The target was the FAD assembly factor SdhE from Burkholderiales.

Target sequence: MDDRTPLDERELARLRWRCRRGLLENDLFIERFFARHGDTLTVRQARGLAALMDLADNDLLDLLLRRREPEGALATPEVLEVLALLRTPNPHDNPPTATTSKDSP

Starting binder sequence: SAAERRAEIERRLRELREAADDLQRFLDSAGLPRNSPELRRKAARERQGRPEGSLTADFLKYLEEDEFDAIIAELRKIIRTLERQLQ

Modelled complex:
């Protein structure tokens, strides 16, 4: 299958379901991603997303919050592409503020 | 805020528990083997009778694809993960 081929409706729904995790912060990033990109999600992006979904919840969250970067076998072009999309806030979202005591520069 | 976070988790739990109850009621009322073609046909009919985009309709779509036990196991895992965040 061509890596740039968009997923059809059935494949998209299946992927969305398989990406649900339960840790609220992860699910918020994932839901935003699907709302913005689901209609154009490609096979390549789905492959990168599946690799990220193999991570434990806290490891995934660290990547989403930019506390860590992908390393080793995870640092594939597919993963880097989809992670960048996951990290991108909606234009309507307020930026997160660094208001917690632990979020010093 | 922490209060907003807790409220959102509780909302998601209610939604998922309702969907899980709907799915269980469908399976119980069908009374069919979990891998039977008859169950898949019944699931397709049930899905078409529900609002598009509802969580239950999504789950019924996957019952059509012979992943019944996996779907239920994942749903219970997600519910437990949400519950742990309220403790």

None of these binders was made or assayed; all structures and binding effects are predictions.

## Variant 1

In the starting binder, Glu74→Phe was predicted to be highly damaging. The glutamate, in helix 4, had rested against target Trp17. Phenylalanine could in principle stack on that indole, but the variant found no reliable binding position, so contacts could not explain the loss.

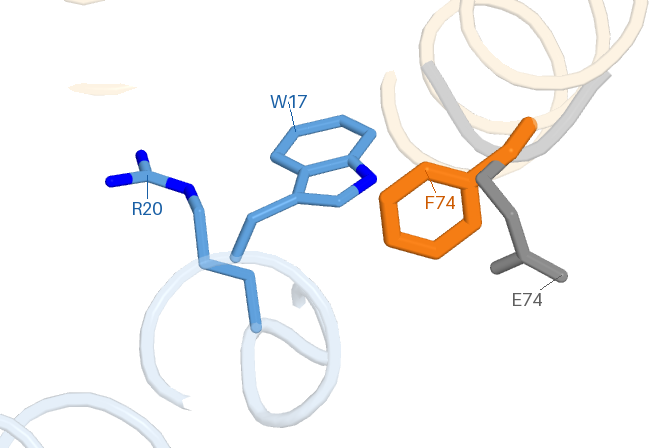
Glu74→Phe overlaid on the earlier pose near target Trp17 and Arg20, with the old side chain gray, the new one orange and target residues blue. Each close-up shows one of several predicted models, with close polar atoms joined by dashes; the discussion ignores those that don't recur across predictions.

## Variant 2

Tyr62→Trp + Ile78→Asp greatly underperformed the current lead, still the starting binder, in silico. Tyr62 in helix 3 had touched target Ala13, and Ile78 in helix 4 had lain against target Arg20 and Arg21. Although aspartate might have paired with those arginines, no dependable complex emerged.

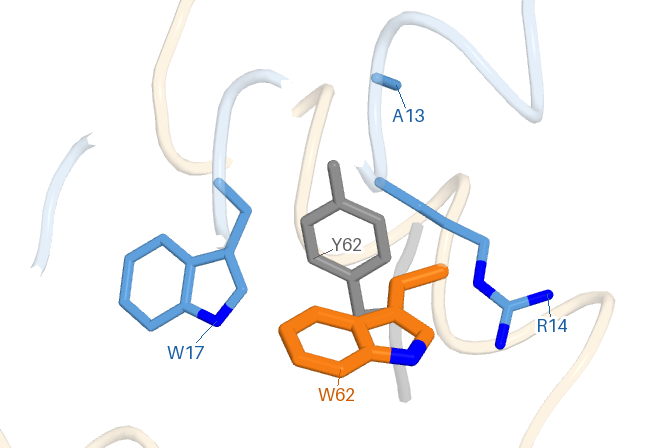
Tyr62→Trp beside target Ala13, Arg14 and Trp17.

## Variant 3

Tyr62→Gln + Glu74→Met gave a large predicted loss. The edits removed an aromatic ring beside target Ala13 and a charge beside target Trp17. The binder's placement became uncertain, and neither edit could be blamed individually.

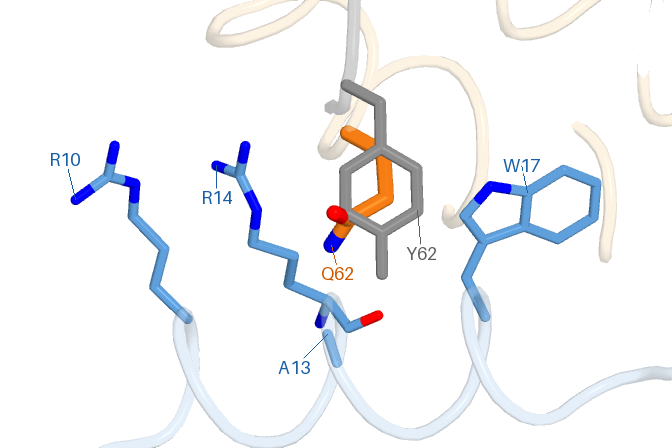
Tyr62→Gln overlaid on the earlier pose, with target Arg10, Ala13, Arg14 and Trp17.

## Variant 4

Gly31→Asn + Ile78→Asn was predicted to be tolerated, roughly matching the current lead without replacing it. Binder loop position 31 had no lasting target contact in either form. Asn78 leaned on target Gly22 instead of Arg20 and Arg21, suggesting that this site could accommodate a compact, neutral polar side chain.

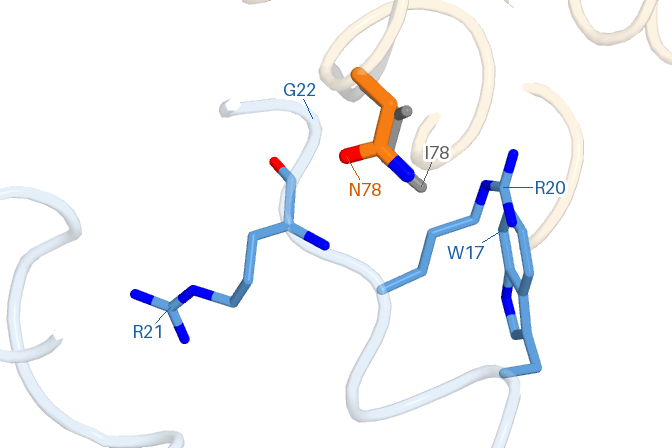
Ile78→Asn among target Trp17, Arg20, Arg21 and Gly22.

## Variant 5

Ile9→Thr + Leu16→Ile was computed to be strongly unfavorable. In helix 1, Ile9 had pressed against target Leu24, while Leu16 only grazed target Arg20. A smaller, polar threonine may have covered Leu24 poorly, but there was no trustworthy pose in which to check this.

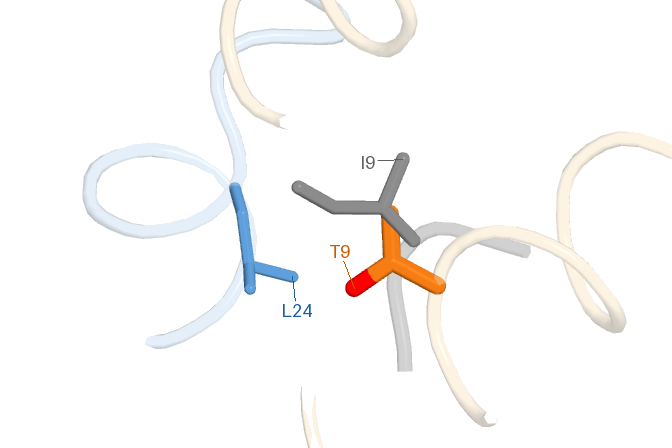
Ile9→Thr overlaid on the earlier pose beside target Leu24.

## Variant 6

Glu74→Ala + Lys77→Glu was predicted to be very harmful. Of these helix 4 residues, only Glu74 had steadily touched the target, at Trp17, and the variant could not be placed with confidence. Since phenylalanine, methionine and alanine all accompanied losses, the glutamate's polar end may have mattered.

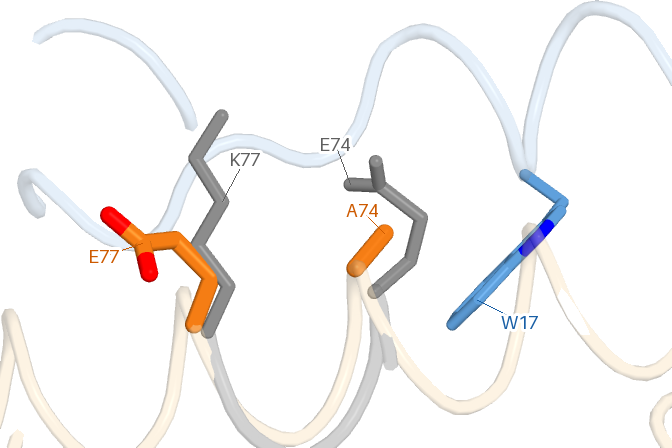
Glu74→Ala + Lys77→Glu overlaid on the earlier pose near target Trp17.

## Variant 7

With Arg12→Asn + Gln85→Tyr, the predicted loss was large. Arg12 in helix 1 had lain across target Leu24 and formed a salt bridge with target Glu31. Gln85 in helix 4 had touched target Leu23 and hydrogen-bonded to the target backbone at Gly22 and Leu24. Asparagine lacks arginine's reach and charge, and tyrosine lacks glutamine's amide; either might explain why no convincing pose remained.

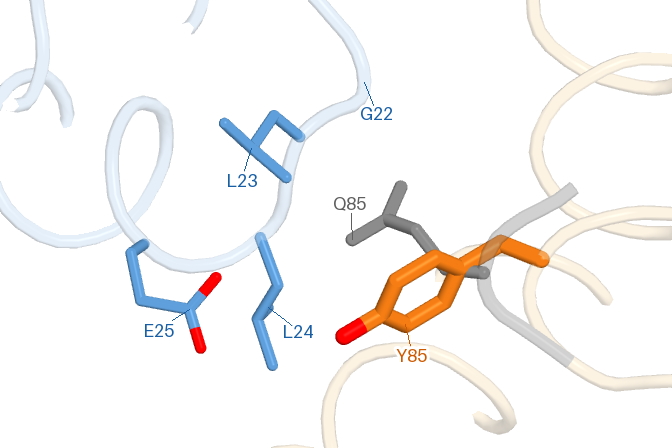
Gln85→Tyr overlaid on the earlier pose, with target Gly22, Leu23, Leu24 and Glu25.

## Variant 8

Ile78→Leu + Leu82→Gln underperformed by a wide margin in silico. Leu78 kept target Arg20 but exchanged Arg21 for Trp17, and Gln82, a turn further along helix 4, still met target Gly22. Binder Asp66 even gained a salt bridge to target Arg14. These contacts did not explain the loss.

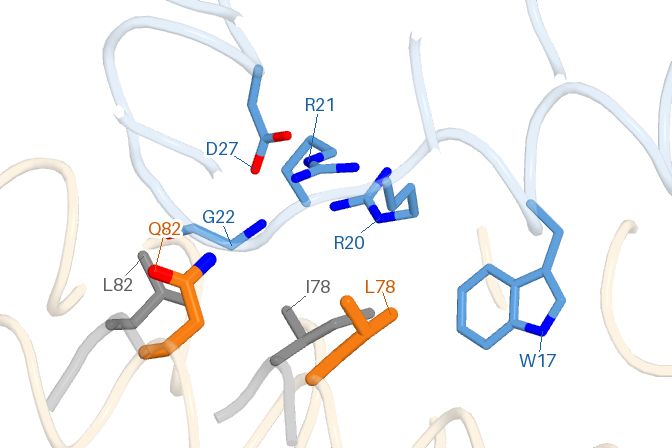
Ile78→Leu + Leu82→Gln with target Trp17, Arg20, Arg21, Gly22 and Asp27.

## Variant 9

Leu75→Ile + Ile78→Gln was computed to be unfavorable. Position 75 in helix 4 stayed against target Trp17. Gln78 left target Arg21, touched Trp17 and Arg20, and hydrogen-bonded to the latter's side chain and backbone. Those bonds may not have repaid the cost of stripping water from the amide, though the edits were not separated.

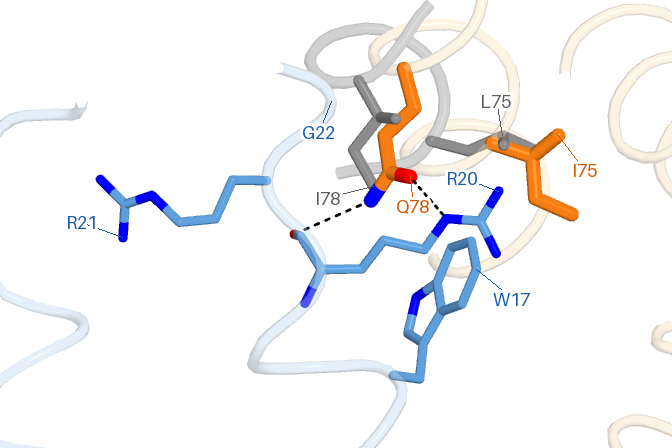
Leu75→Ile + Ile78→Gln near target Trp17, Arg20, Arg21 and Gly22.

## Variant 10

Leu16→Asp + Arg80→Ala brought a predicted gain and became the current lead. Where leucine had merely brushed target Arg20, Asp16 formed a salt bridge with it. Binder position 80 had no steady target contact before or after. Elsewhere, binder Leu63 reached target Trp17, and binder Ile78 lost target Arg21. Charge pairing was a plausible source of the gain, although Asp16 was never tried alone.

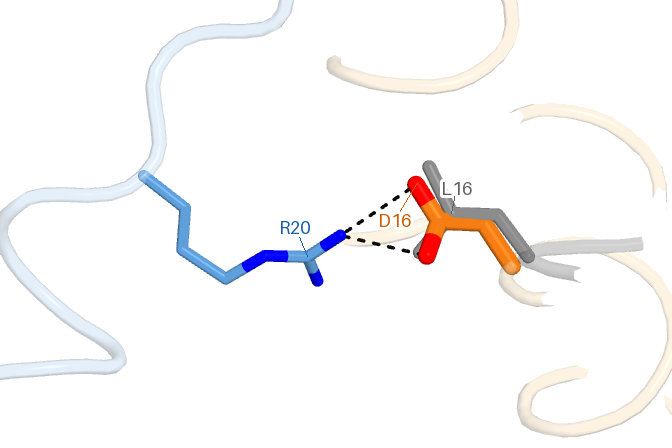
Leu16→Asp beside target Arg20.

## Variant 11

Arg12→Asn + Leu75→Gly was predicted to be severely damaging to the new lead. Arg12 had engaged target Leu24 and Glu31, whereas Leu75 now only skimmed target Arg20. No reliable pose resulted. Losing the arginine, loosening helix 4 with glycine, or both could have been responsible.

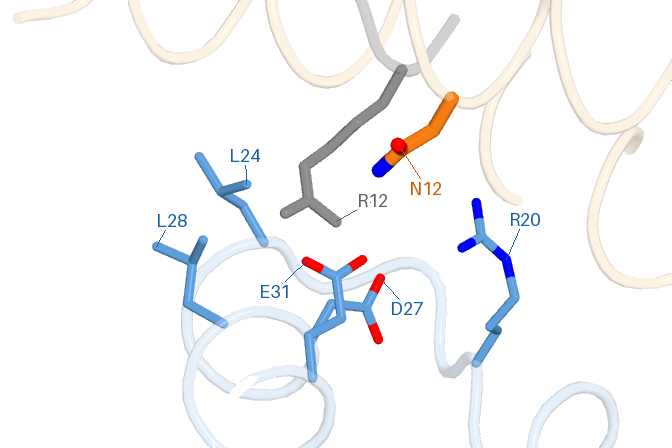
Arg12→Asn with target Arg20, Leu24, Asp27, Leu28 and Glu31.

## Variant 12

Glu18→Arg + Phe59→Leu outperformed the current lead in silico, and both edits were carried forward. Position 18 in helix 1 made no persistent target contact, while Leu59 in helix 3 met target Trp17 as phenylalanine had. Binder Leu55, Leu63 and Ile71 gained packing against target Arg20, Arg14 and Trp17, respectively, and binder Tyr62 lost a contact with Trp17. The smaller leucine may have let its neighbors settle closer, but a contribution from the charge reversal could not be excluded.

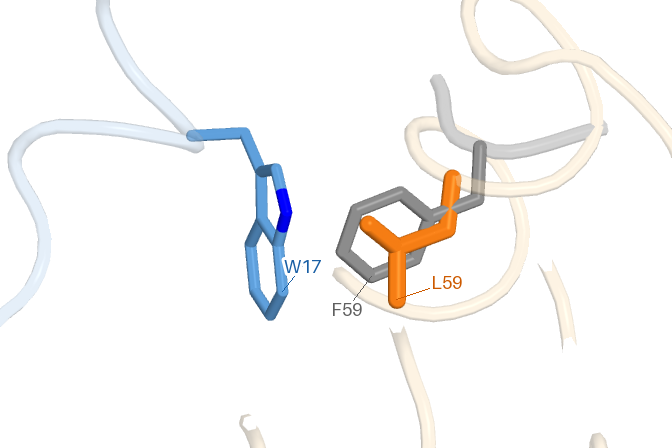
Phe59→Leu beside target Trp17.

## Variant 13

Arg12→Asn alone produced a large predicted loss. The binder adopted a different pose, in which Asn12 touched and hydrogen-bonded to target Arg10 instead of engaging Leu24 and Glu31. This suggested that arginine helped fix the orientation, its long stem covering the leucine and its charged tip pairing with the glutamate.

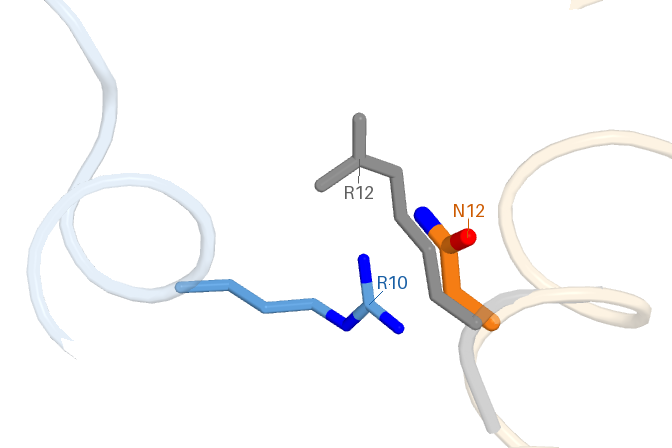
Arg12→Asn near target Arg10, with the earlier binder overlaid on the new pose.

## Variant 14

Ile71→Val was predicted to be helpful, and the variant became the current lead. Shorter by one carbon, this helix 4 side chain still rested on target Trp17, while binder Glu15 gained a salt bridge to target Arg20. The trimming perhaps allowed a small adjustment that brought those charges together.

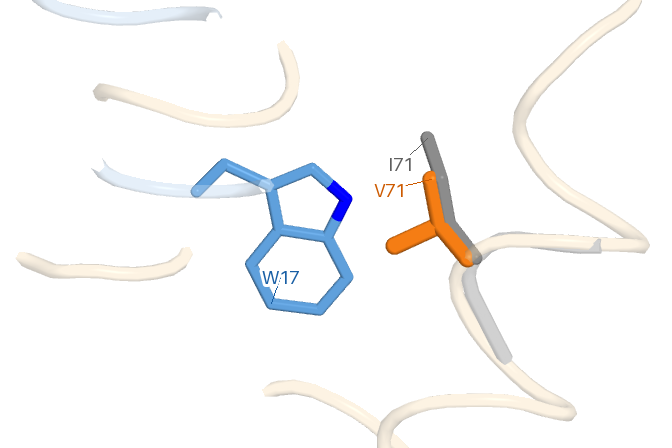
Ile71→Val beside target Trp17, with the earlier binder overlaid on the new pose.

## Variant 15

Leu55→Trp + Tyr62→His was predicted to be harmful. Position 55 in helix 3 switched from target Arg20 to Trp17, and binder Glu15 lost its bridge to Arg20. Like tyrosine, His62 lay against target Glu9, Arg10 and Ala13 and bonded through its backbone to target Arg14, but it lacked the hydrogen bond to Glu9. Either tryptophan's bulk or histidine's shorter reach might have been the cause.

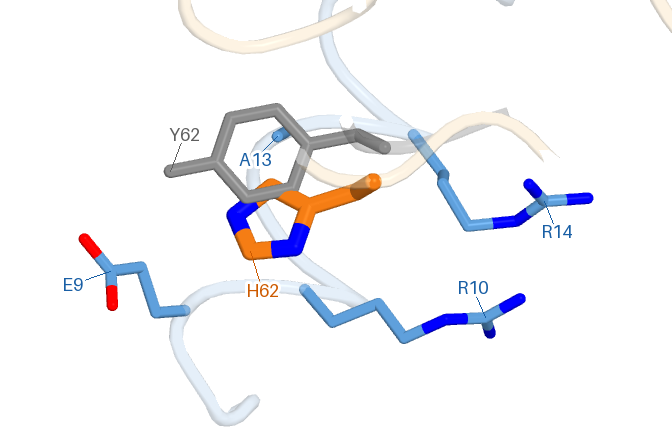
Tyr62→His with target Glu9, Arg10, Ala13 and Arg14.

## Variant 16

Tyr62→Ala was computed to be highly unfavorable. Alanine gave up the contacts with target Glu9, Arg10, Ala13 and Arg14 and scarcely reached Trp17. Binder Leu55 gained target Trp17, but binder Glu15 and Glu67 lost their bridges to target Arg20 and Arg14. The tyrosine's broad ring and hydroxyl thus appeared to seat the binder along this target helix.

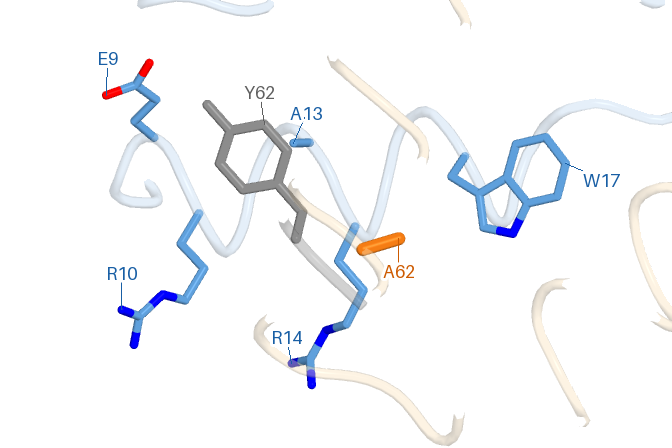
Tyr62→Ala with target Glu9, Arg10, Ala13, Arg14 and Trp17.

## Variant 17

Leu63→Gly + Glu67→Phe underperformed in silico. Loop residue Leu63 had covered target Arg14 and Trp17, and Glu67 in helix 4 had paired with Arg14; neither replacement kept a steady contact. Binder Glu65 took over the Arg14 bridge, and binder Tyr62 gained packing with target Trp17 and a hydrogen bond to the Ala13 backbone. This apparently fell short, as binder Glu15 and Leu55 also lost target Arg20, and binder Lys61 lost its bridge to target Glu9.

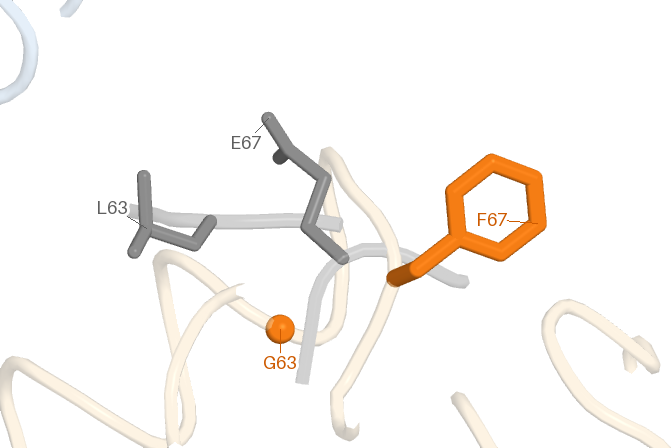
Leu63→Gly + Glu67→Phe with the earlier binder overlaid on the new pose and no target residue near enough to draw.

## Variant 18

For Leu55→Tyr + Tyr62→Arg, a large loss was predicted. Tyr55 touched target Trp17 and Arg20 and hydrogen-bonded to the latter, but Arg62 left the tyrosine's site for Trp17. Binder Glu65 and Asp66 gained salt bridges to target Arg10 and Arg14, while binder Glu15, Lys61 and Glu64 lost theirs to target Arg20, Glu9 and Arg10. The new pairings seemingly could not replace the arrangement around Tyr62, although Tyr55 may have shared the blame.

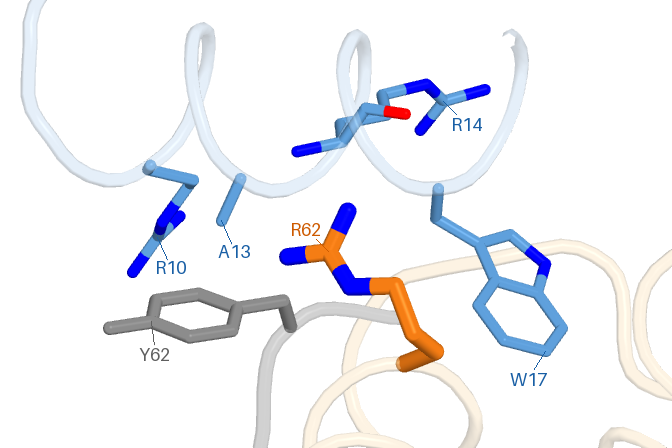
Tyr62→Arg near target Arg10, Ala13, Arg14 and Trp17, with the earlier binder overlaid on the new pose.

## Variant 19

Ile78→Met was predicted to be strongly damaging. Methionine kept target Trp17 and Arg20 but lost Arg21. Binder Glu15 and Leu55 also parted from target Arg20, and binder Leu82 from target Gly22. Given the earlier tolerance of asparagine, length and shape probably mattered more here than hydrophobicity.

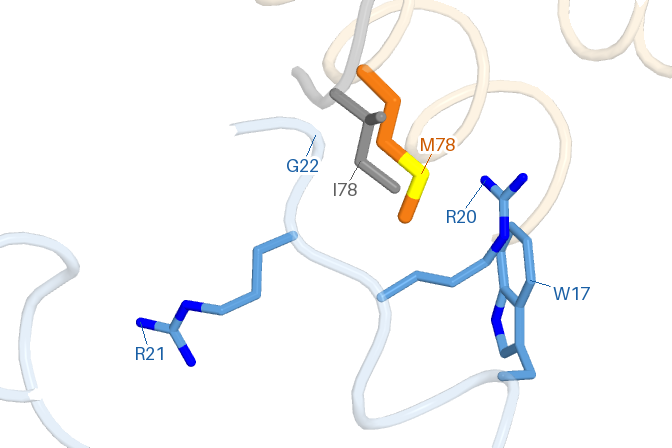
Ile78→Met among target Trp17, Arg20, Arg21 and Gly22.

## The final design and the target's preferences

Variant 14 was the best of the series and far outperformed the starting binder in silico. It carried Leu16→Asp + Glu18→Arg + Phe59→Leu + Ile71→Val + Arg80→Ala.

Final sequence: SAAERRAEIERRLREDRRAADDLQRFLDSAGLPRNSPELRRKAARERQGRPEGSLTADLLKYLEEDEFDAVIAELRKIIATLERQLQ

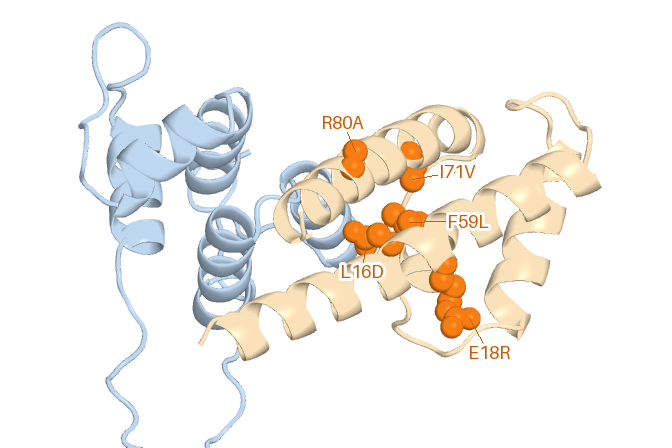
The whole final complex, with the target pale blue, the binder pale orange and side chains that differ from the start as orange spheres.

The predictions favored surrounding target Trp17 with aliphatic side chains at binder positions 59, 63, 71, 75 and 78, together with Glu74. They favored tyrosine at binder position 62, against target Glu9, Arg10 and Ala13, and arginine at position 12, spanning target Leu24 and Glu31. Binder Arg5, Glu8 and Ile9 completed the cover of Leu24, while binder Thr81, Leu82 and the hydrogen-bonding Gln85 held the target loop around Gly22.

Around this packing, the preferred design matched charges. Binder Glu15 and Asp16 faced target Arg20, which also rested against binder Leu55. Binder Glu64 and Glu67 paired with target Arg10 and Arg14, and binder Arg5 and Lys61 with target Glu25 and Glu9.

The predictions argued most directly against shortening binder Arg12 to asparagine, stripping the ring from Tyr62, or placing phenylalanine at 74 or methionine at 78. Paired edits also cast doubt on large aromatics at 55, glycine at 63 or 75, and polar residues at 9 or 82. New hydrogen bonds or salt bridges were not enough for a predicted gain when the established packing around Arg12 or Tyr62 was lost.